Student: What catches my eye in this target, a bulb-type lectin domain-containing protein from Streptomyces, is a phenylalanine in a loop, between a glutamate and a glycine-arginine pair. Here are the starting sequences.
Target: MQASQTLYAPFALNHNESVSSNTATLVMQSDGNLVVYDEFGRARWASRTVGQGWTAQFQTDGNFVVYTRNGRAVWDSKTAGHPGSRLAVQDDGNVVIYDGSQAIWSTGTAH
Starting antibody, heavy and light variable domains: VH: QVQLQQSGAEVKKPGSSVKVSCKASGGTFNDYAYSWVRQAPGQGLEWMGGIDPKYGTANYAQKFQGRVTITADESTSTAYMELSSLRSEDTAVYYCAQSRNLYSYLQYWGKGTLVTVSS VL: SYVLTQPPSASGTPGQRVAISCSGSNSNTVINLVHWYQQLPGAAPKLLIYSNKYRASGVPDRFSGSNSGTSASLAISRLQSEDEADYYCAALGGGPQLFVFGGGTKVTVL

Modelled complex:
């Protein structure tokens, strides 16, 4: 059962690591891009960090950040200040950060 | 529909190199990724590496790092796999396979290229 | 290194149901989306099931797939003589080994 996945900080995706629901795969690619694919392999969202991203870090402050190998932030969800948040890879295809019951960020990839 | 035509069988001596080709037809070459998978006689499938021609990005299984080079030529719609420093245990059928991207299932497969390494 | 484990063989008589498991390296390993490939004797592999449960084009509905999160399964209902083949599961490996195949299961139709 590859149902919706809930991830708690601290959580990281290094190169070629992924988390999947039945309809979404969130992958930190070796080309440096963080991408959400649907179940047919179509790209639905990306951080647009090709050539730069080394790791995607879901942090205890609630922020989700793509860093370079040298530790420079090149993309973030802009959700710092929300400690205790969770990152959900959902069976509707969306990837969402929740603070409690409130969605505070998403990829907008429901389908 | 999509077809992957591979180069013919090869017989090689230990220590040499082999380069296998995989010509894609029936689609736009750069819209897909290409993987190489080998199968030794009586054995299972082993992913060797793959390439996304759009970005020129190749990924290699750790076992083959340093011996394998995977390339793509958009002008001929052809992917290549070159394996160097051949040993007898490299005797296998080498398949190319096409996917929508490097992180997706291998939708279409070539018929395979037998490489035999013997002295 | 990430390993997918399958039974080396399975068998049934025509009309029976055969199921093949695919599990990760340890009991706590979450398996990503799992794909299944069929290899008929002397042939190249072909895609059978993708993303745990979706049948590739032309695959009969007697083939079905599922994934519990730690173990995936391919089931063949109404087993037929043409189902005699090797079956491989595959998933993302999460590192330099981008894709991992299971060791394969030889299905014999008795």
């Amino acid at each position: 059962m590859q149902a919706s996945q809930t991830l708690y900080a601290p959580f990281a995706l290094n190169h070629n690591e992924s988390v999947s629901s039945n309809t979404a795969t969130l992958v930190m690619q070796s080309d440096g891009n963080l991408v959400v694919y649907d179940e047919f392999g179509r790209a639905r969202w990306a951080s647009r960090t090709v050539g730069q991203g080394w790791t995607a870090q879901f942090q205890t402050d609630g922020n989700f950040v793509v860093y370079t190998r040298n530790g420079r932030a090149v993309w973030d969800s802009k959700t710092a200040g929300h400690p205790g948040s969770r990152l959900a890879v959902q069976d509707d295809g969306n990837v969402v950060i929740y603070d409690g019951s409130q969605a505070i960020w998403s990829t907008g990839t429901a389908h | 529909q999509v077809q992957l035509q591979q180069s013919g069988a090869e017989v090689k001596k230990p220590g040499s190199s082999v380069k296998v080709s995989c010509k894609a037809s029936g689609g736009t070459f750069n819209d897909y990724a290409y993987s190489w998978v080998r199968q030794a006689p009586g054995q299972g499938l082993e992913w060797m590496g793959g390439i996304d021609p759009k970005y020129g990005t190749a990924n290699y299984a750790q076992k083959f790092q340093g011996r394998v080079t995977i390339t793509a030529d958009e002008s001929t719609s052809t992917a290549y796999m070159e394996l160097s420093s051949l040993r007898s245990e490299d005797t296998a059928v080498y398949y190319c396979a096409q996917s929508r991207n490097l992180y997706s299932y291998l939708q279409y497969w070539g018929k395979g290229t037998l490489v035999t390494v013997s002295s | 290194s990430y390993v997918l484990t399958q039974p080396p063989s399975a068998s049934g008589t025509p009309g029976q149901r055969v199921a093949i498991s695919c599990s990760g390296s340890n009991s706590n390993t979450v398996i990503n989306l799992v794909h299944w490939y069929q290899q008929l004797p002397g042939a190249a592999p072909k895609l059978l099931i993708y993303s745990n449960k979706y049948r590739a084009s032309g695959v009969p509905d007697r083939f079905s797939g599922s994934n519990s999160g730690t173990s995936a399964s391919l089931a063949i209902s109404r087993l037929q003589s043409e189902d005699e083949a090797d079956y491989y599961c595959a998933a993302l490996g999460g590192g330099p080994q981008l894709f991992v195949f299971g060791g394969g299961t030889k299905v014999t139709v008795l």
What does the antibody do around that phenylalanine?

Tutor: That is target Phe40, and light Tyr50 packs against its ring. Next door, light Ser51 and Tyr54 pack on target Glu39, while heavy Arg100 lies over target Gly41 and Arg42. Further along, heavy Asn59 and Tyr103 hydrogen-bond to target Asn16, and light Asn32 does the same with target Ser18. Residues are counted straight along each chain, so the numbers may differ from standard antibody schemes. Everything here, structures and outcomes alike, comes from a prediction model; nobody has measured binding.

Student: First round. Would methionine in place of heavy Tyr105, with aspartate in place of light Asn32, disrupt binding to the target?

Tutor: Yes, the model predicts severe disruption, so the baseline stays. Tyr105 only grazes target Glu39 and Phe40, while Asn32 hydrogen-bonds to target Ser18. The altered pair gives no pose reliable enough to read. Aspartate is about asparagine's size but negatively charged, which may suit this spot poorly; the round cannot separate the two substitutions.

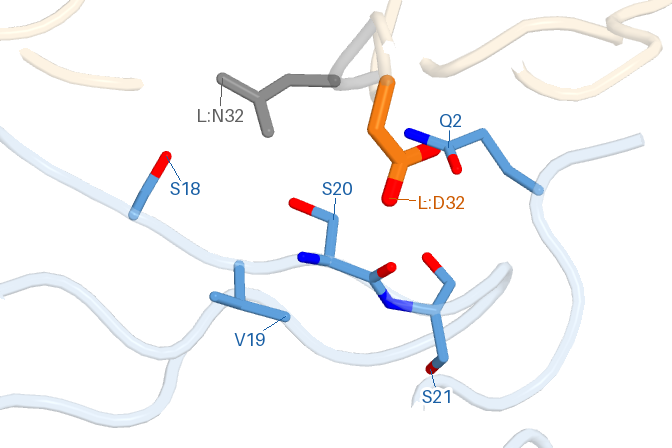
Aspartate in place of light Asn32 (old side chain gray, new one orange), laid onto the earlier pose, with target Gln2, Ser18, Val19, Ser20 and Ser21 in blue. Each close-up shows one of several predicted models, with close polar atoms joined by dashes; the text counts only contacts that most of the models share.

Student: Threonine in place of heavy Asn59 and aspartate in place of heavy Asn101: keep or toss, binding-wise?

Tutor: Toss; predicted binding worsens greatly. Asn59 hydrogen-bonds to target Asn16 and Ser30. Asn101 packs on target Tyr37, and its side chain bonds to the backbone of target Gly41. The new contacts can't be trusted. Both replacements are polar but lack the amide, so perhaps polarity alone isn't enough.

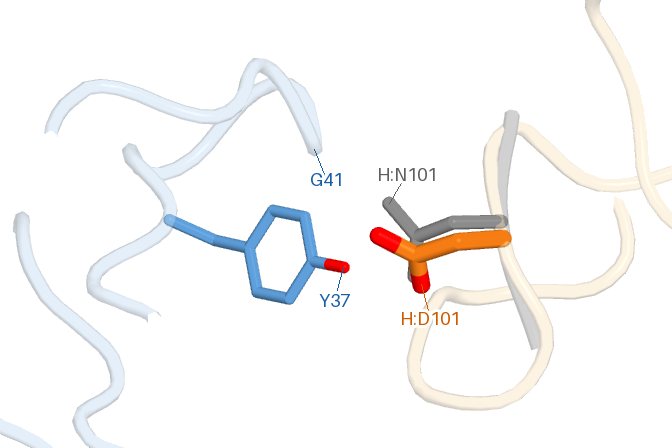
Aspartate in place of heavy Asn101, laid onto the earlier pose, near target Tyr37 and Gly41.

Student: Can aspartate in place of heavy Gln107, together with proline in place of light Asn32, be regarded as beneficial for engagement of the target?

Tutor: Yes, the pair is predicted to be beneficial, and both substitutions enter the baseline. The contacts don't explain why. Proline gives up the bond to target Ser18 and merely brushes Ser20, and residue 107 has no steady target contact before or after. The gain belongs to the pair.

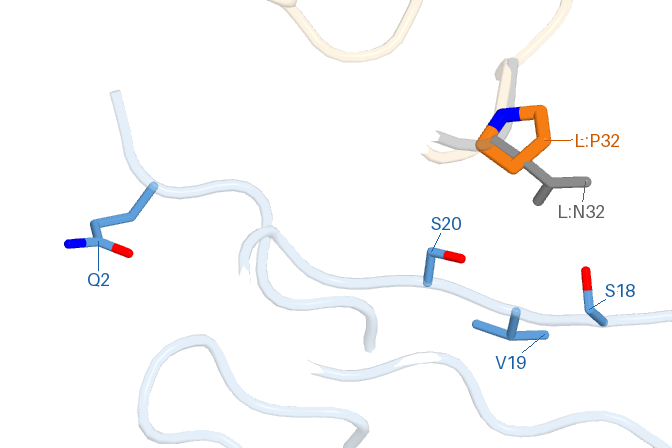
Proline in place of light Asn32, with target Gln2, Ser18, Val19 and Ser20.

Student: Does tryptophan in place of heavy Arg100, plus arginine in place of light Gly94, confer improved recognition of the target?

Tutor: No, predicted recognition becomes far worse, and the baseline holds. There, Arg100 packs on target Gly41 and Arg42 and its side chain hydrogen-bonds to the backbone of Phe40. Tryptophan just skims Phe40 and Gly41. Arg94 finds no steady contact where glycine had lightly touched Asn16 and Glu17. Some light-chain packing appears, but heavy Tyr103 loses its bond to the backbone of Ser30. A likely factor is that tryptophan's bulk doesn't replace arginine's polar reach.

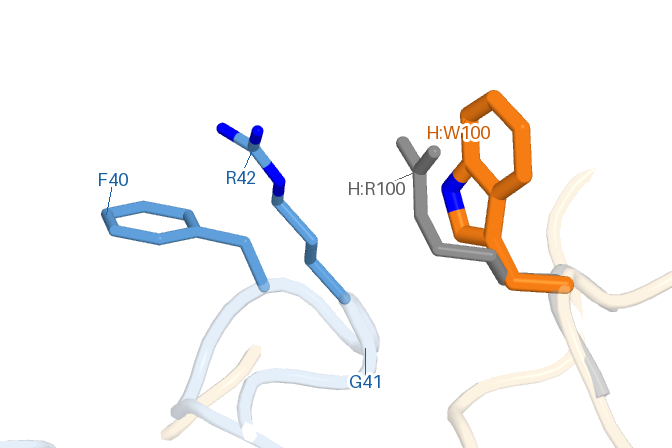
Tryptophan in place of heavy Arg100, near target Phe40, Gly41 and Arg42.

Student: If alanine took the place of heavy Arg100 and threonine that of heavy Asn101, would you call the result a stronger or weaker binder?

Tutor: Weaker, by a wide margin, in the prediction; neither is kept. At stake are Arg100's contacts with Phe40, Gly41 and Arg42, and Asn101's with Tyr37 and Gly41. The model offers no dependable replacement for them. Both new side chains are smaller, so they probably leave neighbouring stretches of the target poorly covered.

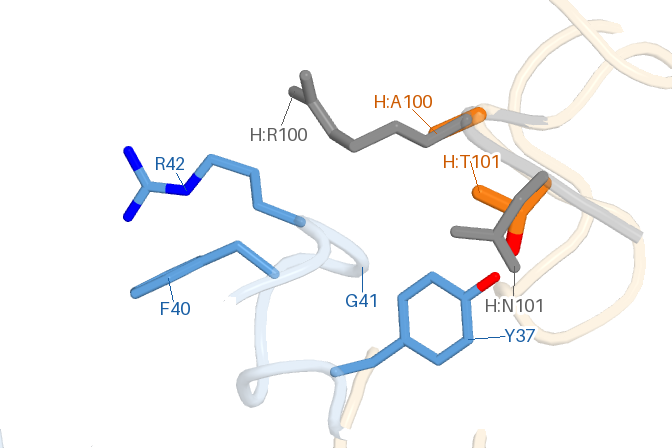
Threonine in place of heavy Asn101 and alanine in place of heavy Arg100, near target Tyr37, Phe40, Gly41 and Arg42.

Student: Arg100 sits near target Arg42, and like charges repel. So how does leucine in place of heavy Arg100 look for binding, alongside aspartate in place of light Gly95?

Tutor: Poor; predicted binding deteriorates sharply, and the baseline is unchanged. Leucine removes the repulsion, but it also can't hydrogen-bond to the Phe40 backbone through its side chain, which may cost more. Gly95 only grazes target Asn16, and aspartate adds a charge there. With the modelled pose unreliable, their shares can't be divided.

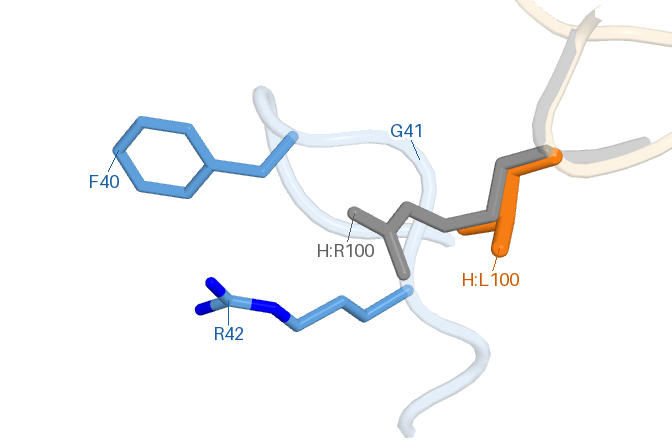
Leucine in place of heavy Arg100, laid onto the earlier pose, near target Phe40, Gly41 and Arg42.

Student: Would leucine in place of heavy Tyr103, with aspartate in place of light Tyr50, disrupt binding to the target?

Tutor: Yes, and heavily, according to the prediction, so neither goes forward. Tyr103 hydrogen-bonds to target Asn16 and to the Ser30 backbone, and packs on Asn16, Val27 and Gln29. Tyr50 packs on Phe40. No trustworthy pose emerges afterwards. Leucine stays hydrophobic but has neither ring nor hydroxyl, and aspartate puts a charge where an aromatic ring met Phe40; either loss could matter.

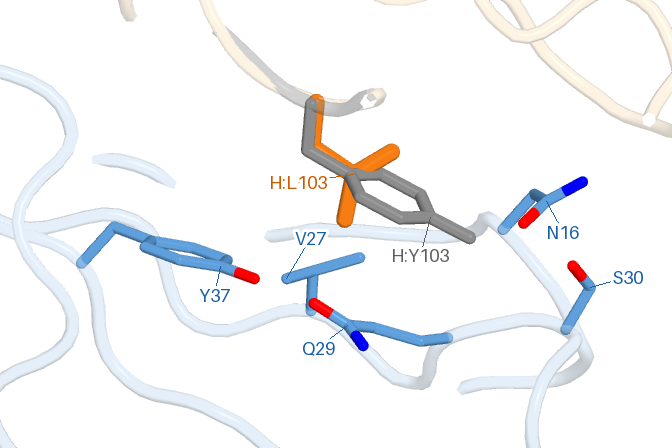
Leucine in place of heavy Tyr103, laid onto the earlier pose, near target Asn16, Val27, Gln29, Ser30 and Tyr37.

Student: Lysine in place of heavy Tyr103 and leucine in place of light Pro32: keep or toss, binding-wise?

Tutor: Toss; binding is predicted to worsen greatly. Tyr103 again has its bonds and packing to lose, whereas Pro32 only brushes Ser20. The model can't place the new version with confidence. Lysine can hydrogen-bond but has no aromatic ring to pack between Asn16, Val27 and Gln29, a plausible part of the problem.

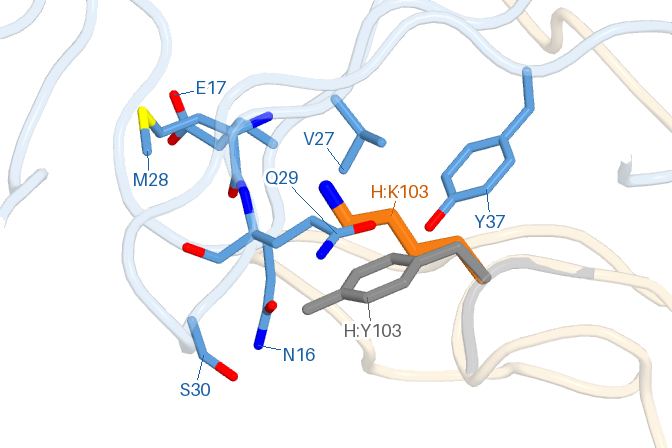
Lysine in place of heavy Tyr103, laid onto the earlier pose, near target Asn16, Glu17, Val27, Met28, Gln29, Ser30 and Tyr37.

Student: Can arginine in place of heavy Ser104, paired with tyrosine in place of light Leu98, be regarded as beneficial for engagement of the target?

Tutor: No, the pair is predicted to be strongly detrimental, and the baseline stands. Ser104 makes slight contact with target Gly41, and Leu98 packs on Asn16. What replaces those contacts is too uncertain to describe. Both newcomers are much larger, so crowding is a reasonable suspicion, though not a demonstrated one.

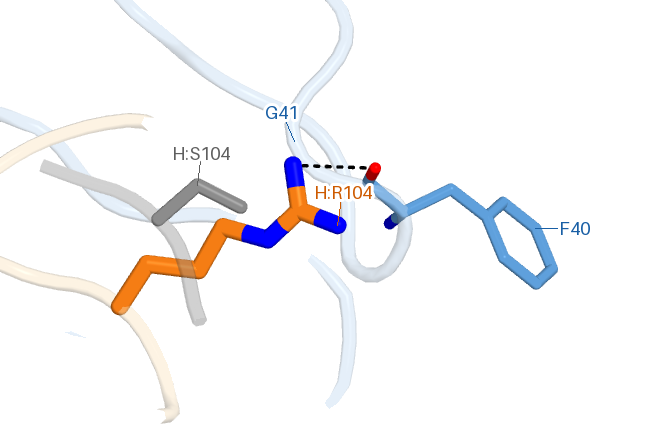
Arginine in place of heavy Ser104, near target Phe40 and Gly41.

Student: Does tryptophan in place of heavy Tyr105, with alanine in place of light Ser51, confer improved recognition of the target?

Tutor: No, predicted recognition worsens, plainly rather than drastically, and the baseline remains. Tryptophan packs on both Glu39 and Phe40, where tyrosine packs on Phe40 alone. Alanine still packs on Glu39 but, lacking serine's hydroxyl, loses the bond to its backbone. Elsewhere, Tyr103 stops packing on Asn16, while heavy Thr57 and light Pro32 and Tyr54 gain packing. Added packing evidently doesn't guarantee a better prediction; the lost hydrogen bond may contribute.

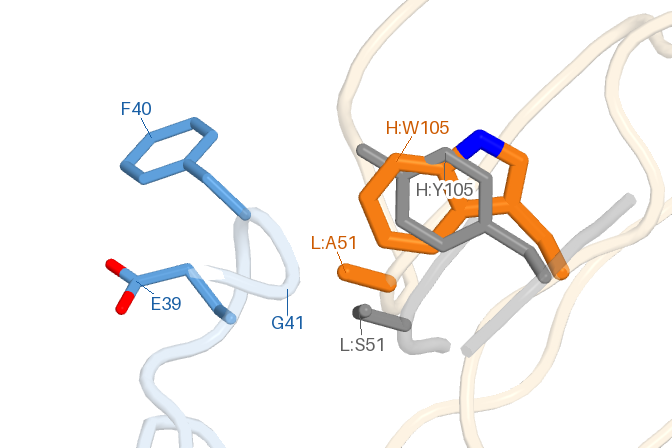
Tryptophan in place of heavy Tyr105 and alanine in place of light Ser51, near target Glu39, Phe40 and Gly41.

Student: If phenylalanine replaced heavy Asn101 and asparagine replaced light Tyr54, would you call the result a stronger or weaker binder?

Tutor: Much weaker, on the prediction, so both are dropped. Phenylalanine might seem a natural partner for target Tyr37, but its side chain can't hydrogen-bond to the Gly41 backbone as Asn101's does. Asparagine also removes the ring that packs on Glu39. Either change could hurt, and the pose is too doubtful to say more.

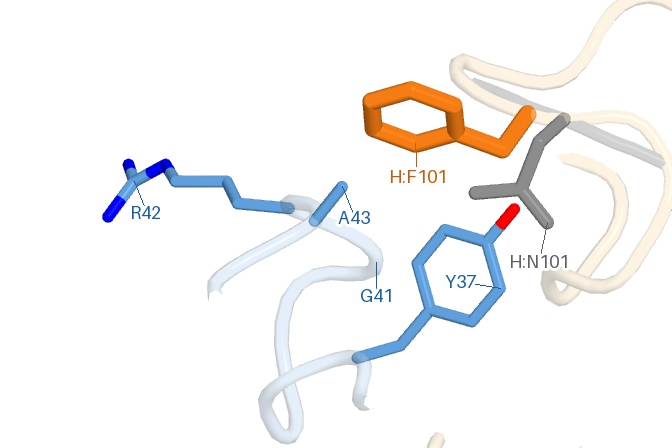
Phenylalanine in place of heavy Asn101, laid onto the earlier pose, near target Tyr37, Gly41, Arg42 and Ala43.

Student: How does methionine in place of heavy Asn59 look for binding, combined with lysine in place of heavy Asn101?

Tutor: Poor; predicted binding drops steeply, and the baseline keeps both asparagines. Methionine is a weak substitute for the amide that hydrogen-bonds to target Asn16 and Ser30. Lysine brings length and positive charge to the position contacting Tyr37 and Gly41. Losing both amides may be the shared trouble, but no reliable new contacts confirm it.

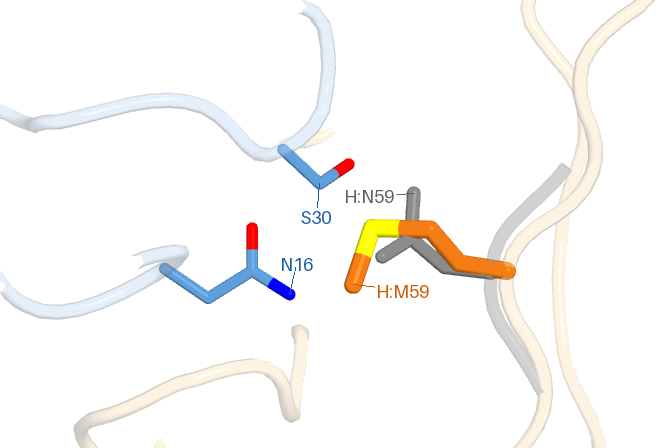
Methionine in place of heavy Asn59, laid onto the earlier pose, near target Asn16 and Ser30.

Student: Would leucine in place of heavy Lys54, with asparagine in place of light Pro32, disrupt binding to the target?

Tutor: No, binding is predicted to improve, and both substitutions join the baseline. Asparagine returns to light position 32, while heavy Asp107 stays. Its side chain now bonds to Ser18 and to both the side chain and backbone of Ser20, and it packs on Ser20 too. Proline's side chain can't hydrogen-bond, so this polar patch plausibly favours asparagine. Residue 54 has no steady target contact either way, leaving its share unexplained.

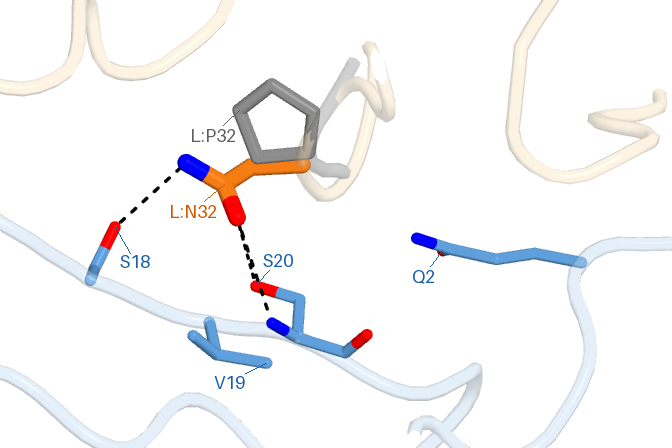
Asparagine in place of light Pro32, near target Gln2, Ser18, Val19 and Ser20.

Student: Phenylalanine in place of heavy Tyr105 and alanine in place of light Gly94: keep or toss, binding-wise?

Tutor: Toss; the prediction is far worse. Yet phenylalanine packs on Phe40, which tyrosine barely reaches here. The visible losses are on the light chain: Ala94 drops glycine's faint touch on Asn16 and Glu17, the Ile31 backbone loses its bond to Gln2, Asn32 loses one to Ser20, and Asn67 stops packing on Gln2. Those losses may outweigh the added ring contact, but their cause isn't isolated.

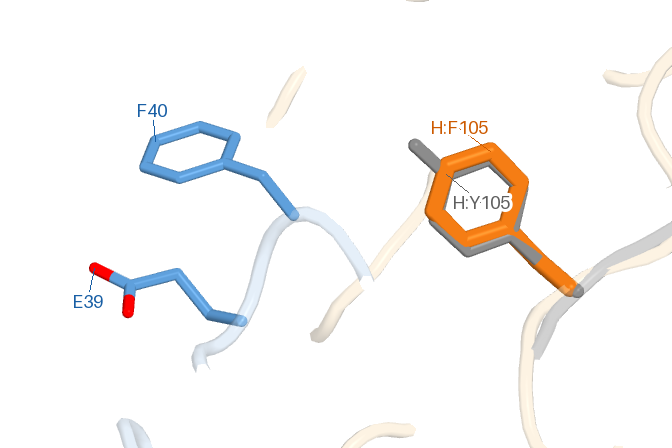
Phenylalanine in place of heavy Tyr105, near target Glu39 and Phe40.

Student: Can proline in place of light Leu33, plus leucine in place of light Tyr50, be regarded as beneficial for engagement of the target?

Tutor: No, the pair is predicted to be highly detrimental, and the baseline is untouched. Proline keeps packing on Ser20 but loses Asn22. Leucine still packs on Phe40, though without an aromatic ring, which may make it a poorer partner. Heavy Arg100 also stops packing on Arg42, and light Ile31 loses its backbone bond to Gln2.

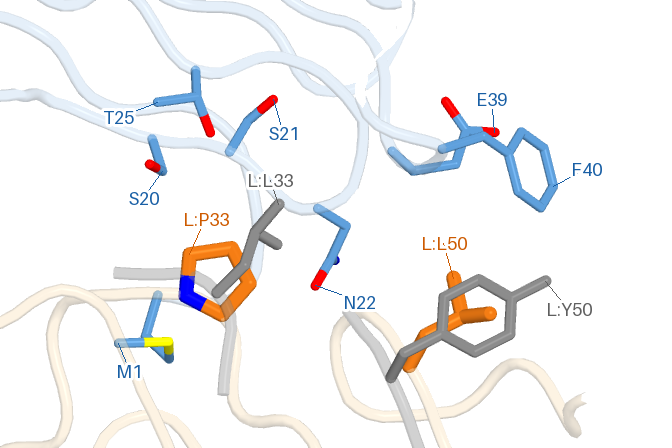
Proline in place of light Leu33 and leucine in place of light Tyr50, near target Met1, Ser20, Ser21, Asn22, Thr25, Glu39 and Phe40.

Student: Lysine should attract Glu39. Does lysine in place of light Tyr54, with alanine in place of heavy Tyr103, confer improved recognition of the target?

Tutor: No, predicted recognition worsens greatly, and both tyrosines remain. Tyr54 already hydrogen-bonds to Glu39 and packs on it, so lysine would trade away a ring for its charge. Alanine removes nearly all of Tyr103's side chain, and with it the means to bond to Asn16 and Ser30; that is probably costly. The resulting pose isn't dependable.

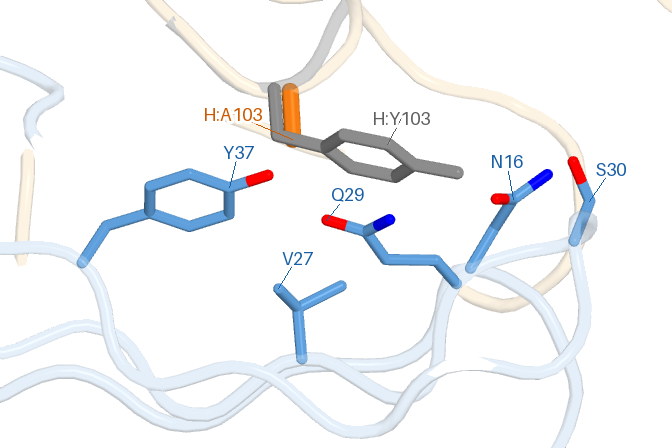
Alanine in place of heavy Tyr103, laid onto the earlier pose, near target Asn16, Val27, Gln29, Ser30 and Tyr37.

Student: If glutamine replaced light Asn32 and histidine replaced light Gly94, would you call the result a stronger or weaker binder?

Tutor: Far weaker, as predicted, so neither is adopted. Glutamine carries the same amide as asparagine on a longer side chain, so length may matter beside Ser18 and Ser20. Histidine adds bulk where glycine lightly touches Asn16 and Glu17. The model settles on no clear arrangement, so blame can't be assigned.

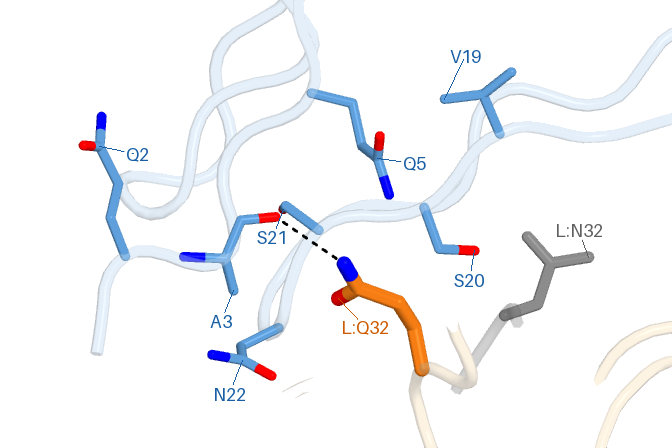
Glutamine in place of light Asn32, near target Gln2, Ala3, Gln5, Val19, Ser20, Ser21 and Asn22.

Student: How does asparagine in place of heavy Tyr103 look for binding, with methionine in place of heavy Tyr105?

Tutor: Poor; predicted binding falls sharply, and the baseline stands. Asparagine can hydrogen-bond but offers no ring to pack on Asn16, Val27 and Gln29. Methionine takes away a second ring, the one grazing Glu39 and Phe40. Losing aromatic surface is a sensible suspect, though the new contacts are unreadable.

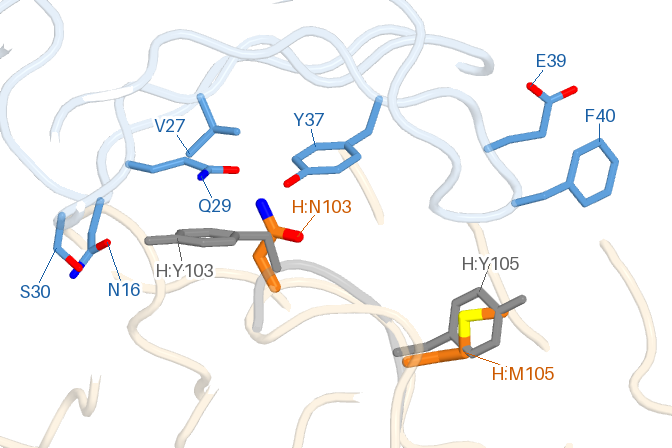
Asparagine in place of heavy Tyr103 and methionine in place of heavy Tyr105, laid onto the earlier pose, near target Asn16, Val27, Gln29, Ser30, Tyr37, Glu39 and Phe40.

Student: So where does the baseline end up?

Tutor: It is the best design overall, predicted to be far better than the start, with moderate confidence in its interface.
Final design: VH: QVQLQQSGAEVKKPGSSVKVSCKASGGTFNDYAYSWVRQAPGQGLEWMGGIDPLYGTANYAQKFQGRVTITADESTSTAYMELSSLRSEDTAVYYCAQSRNLYSYLDYWGKGTLVTVSS VL: SYVLTQPPSASGTPGQRVAISCSGSNSNTVINLVHWYQQLPGAAPKLLIYSNKYRASGVPDRFSGSNSGTSASLAISRLQSEDEADYYCAALGGGPQLFVFGGGTKVTVL
It differs from the start only by leucine at heavy 54 and aspartate at heavy 107, since light 32 is asparagine again. Neither heavy residue steadily touches the target, so direct contacts don't explain the overall gain.

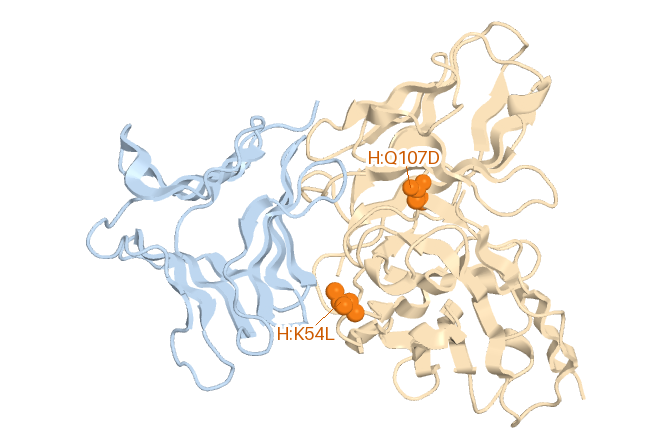
The whole final complex, target pale blue and binder pale orange, with side chains that differ from the start as orange spheres.

Student: What, then, does this target want from a binder?

Tutor: The predictions favor tyrosine at heavy 103, with a ring to pack on Asn16, Val27 and Gln29 and a hydroxyl for hydrogen bonding; leucine, lysine, alanine and asparagine all do far worse. They favor arginine at heavy 100 despite nearby Arg42, and asparagine at heavy 59 and 101, where every replacement tried fares badly.

On the light chain, they favor tyrosine at 50 and 54, facing Phe40 and Glu39, and asparagine at 32, beside Ser18 and Ser20. Proline at 32 was workable, but aspartate, leucine and glutamine came with steep declines. Serine at 51 and leucine at 33 and 98 also look worth keeping, on thinner evidence. So do glycine at 94 and 95, and heavy Tyr105 and Ser104, though their contacts are slight.

What to avoid is trading these side chains for ones that merely add charge, bulk or grease. Keep one doubt in mind: every round changed two residues, so these are patterns across pairs, not proof about any single position.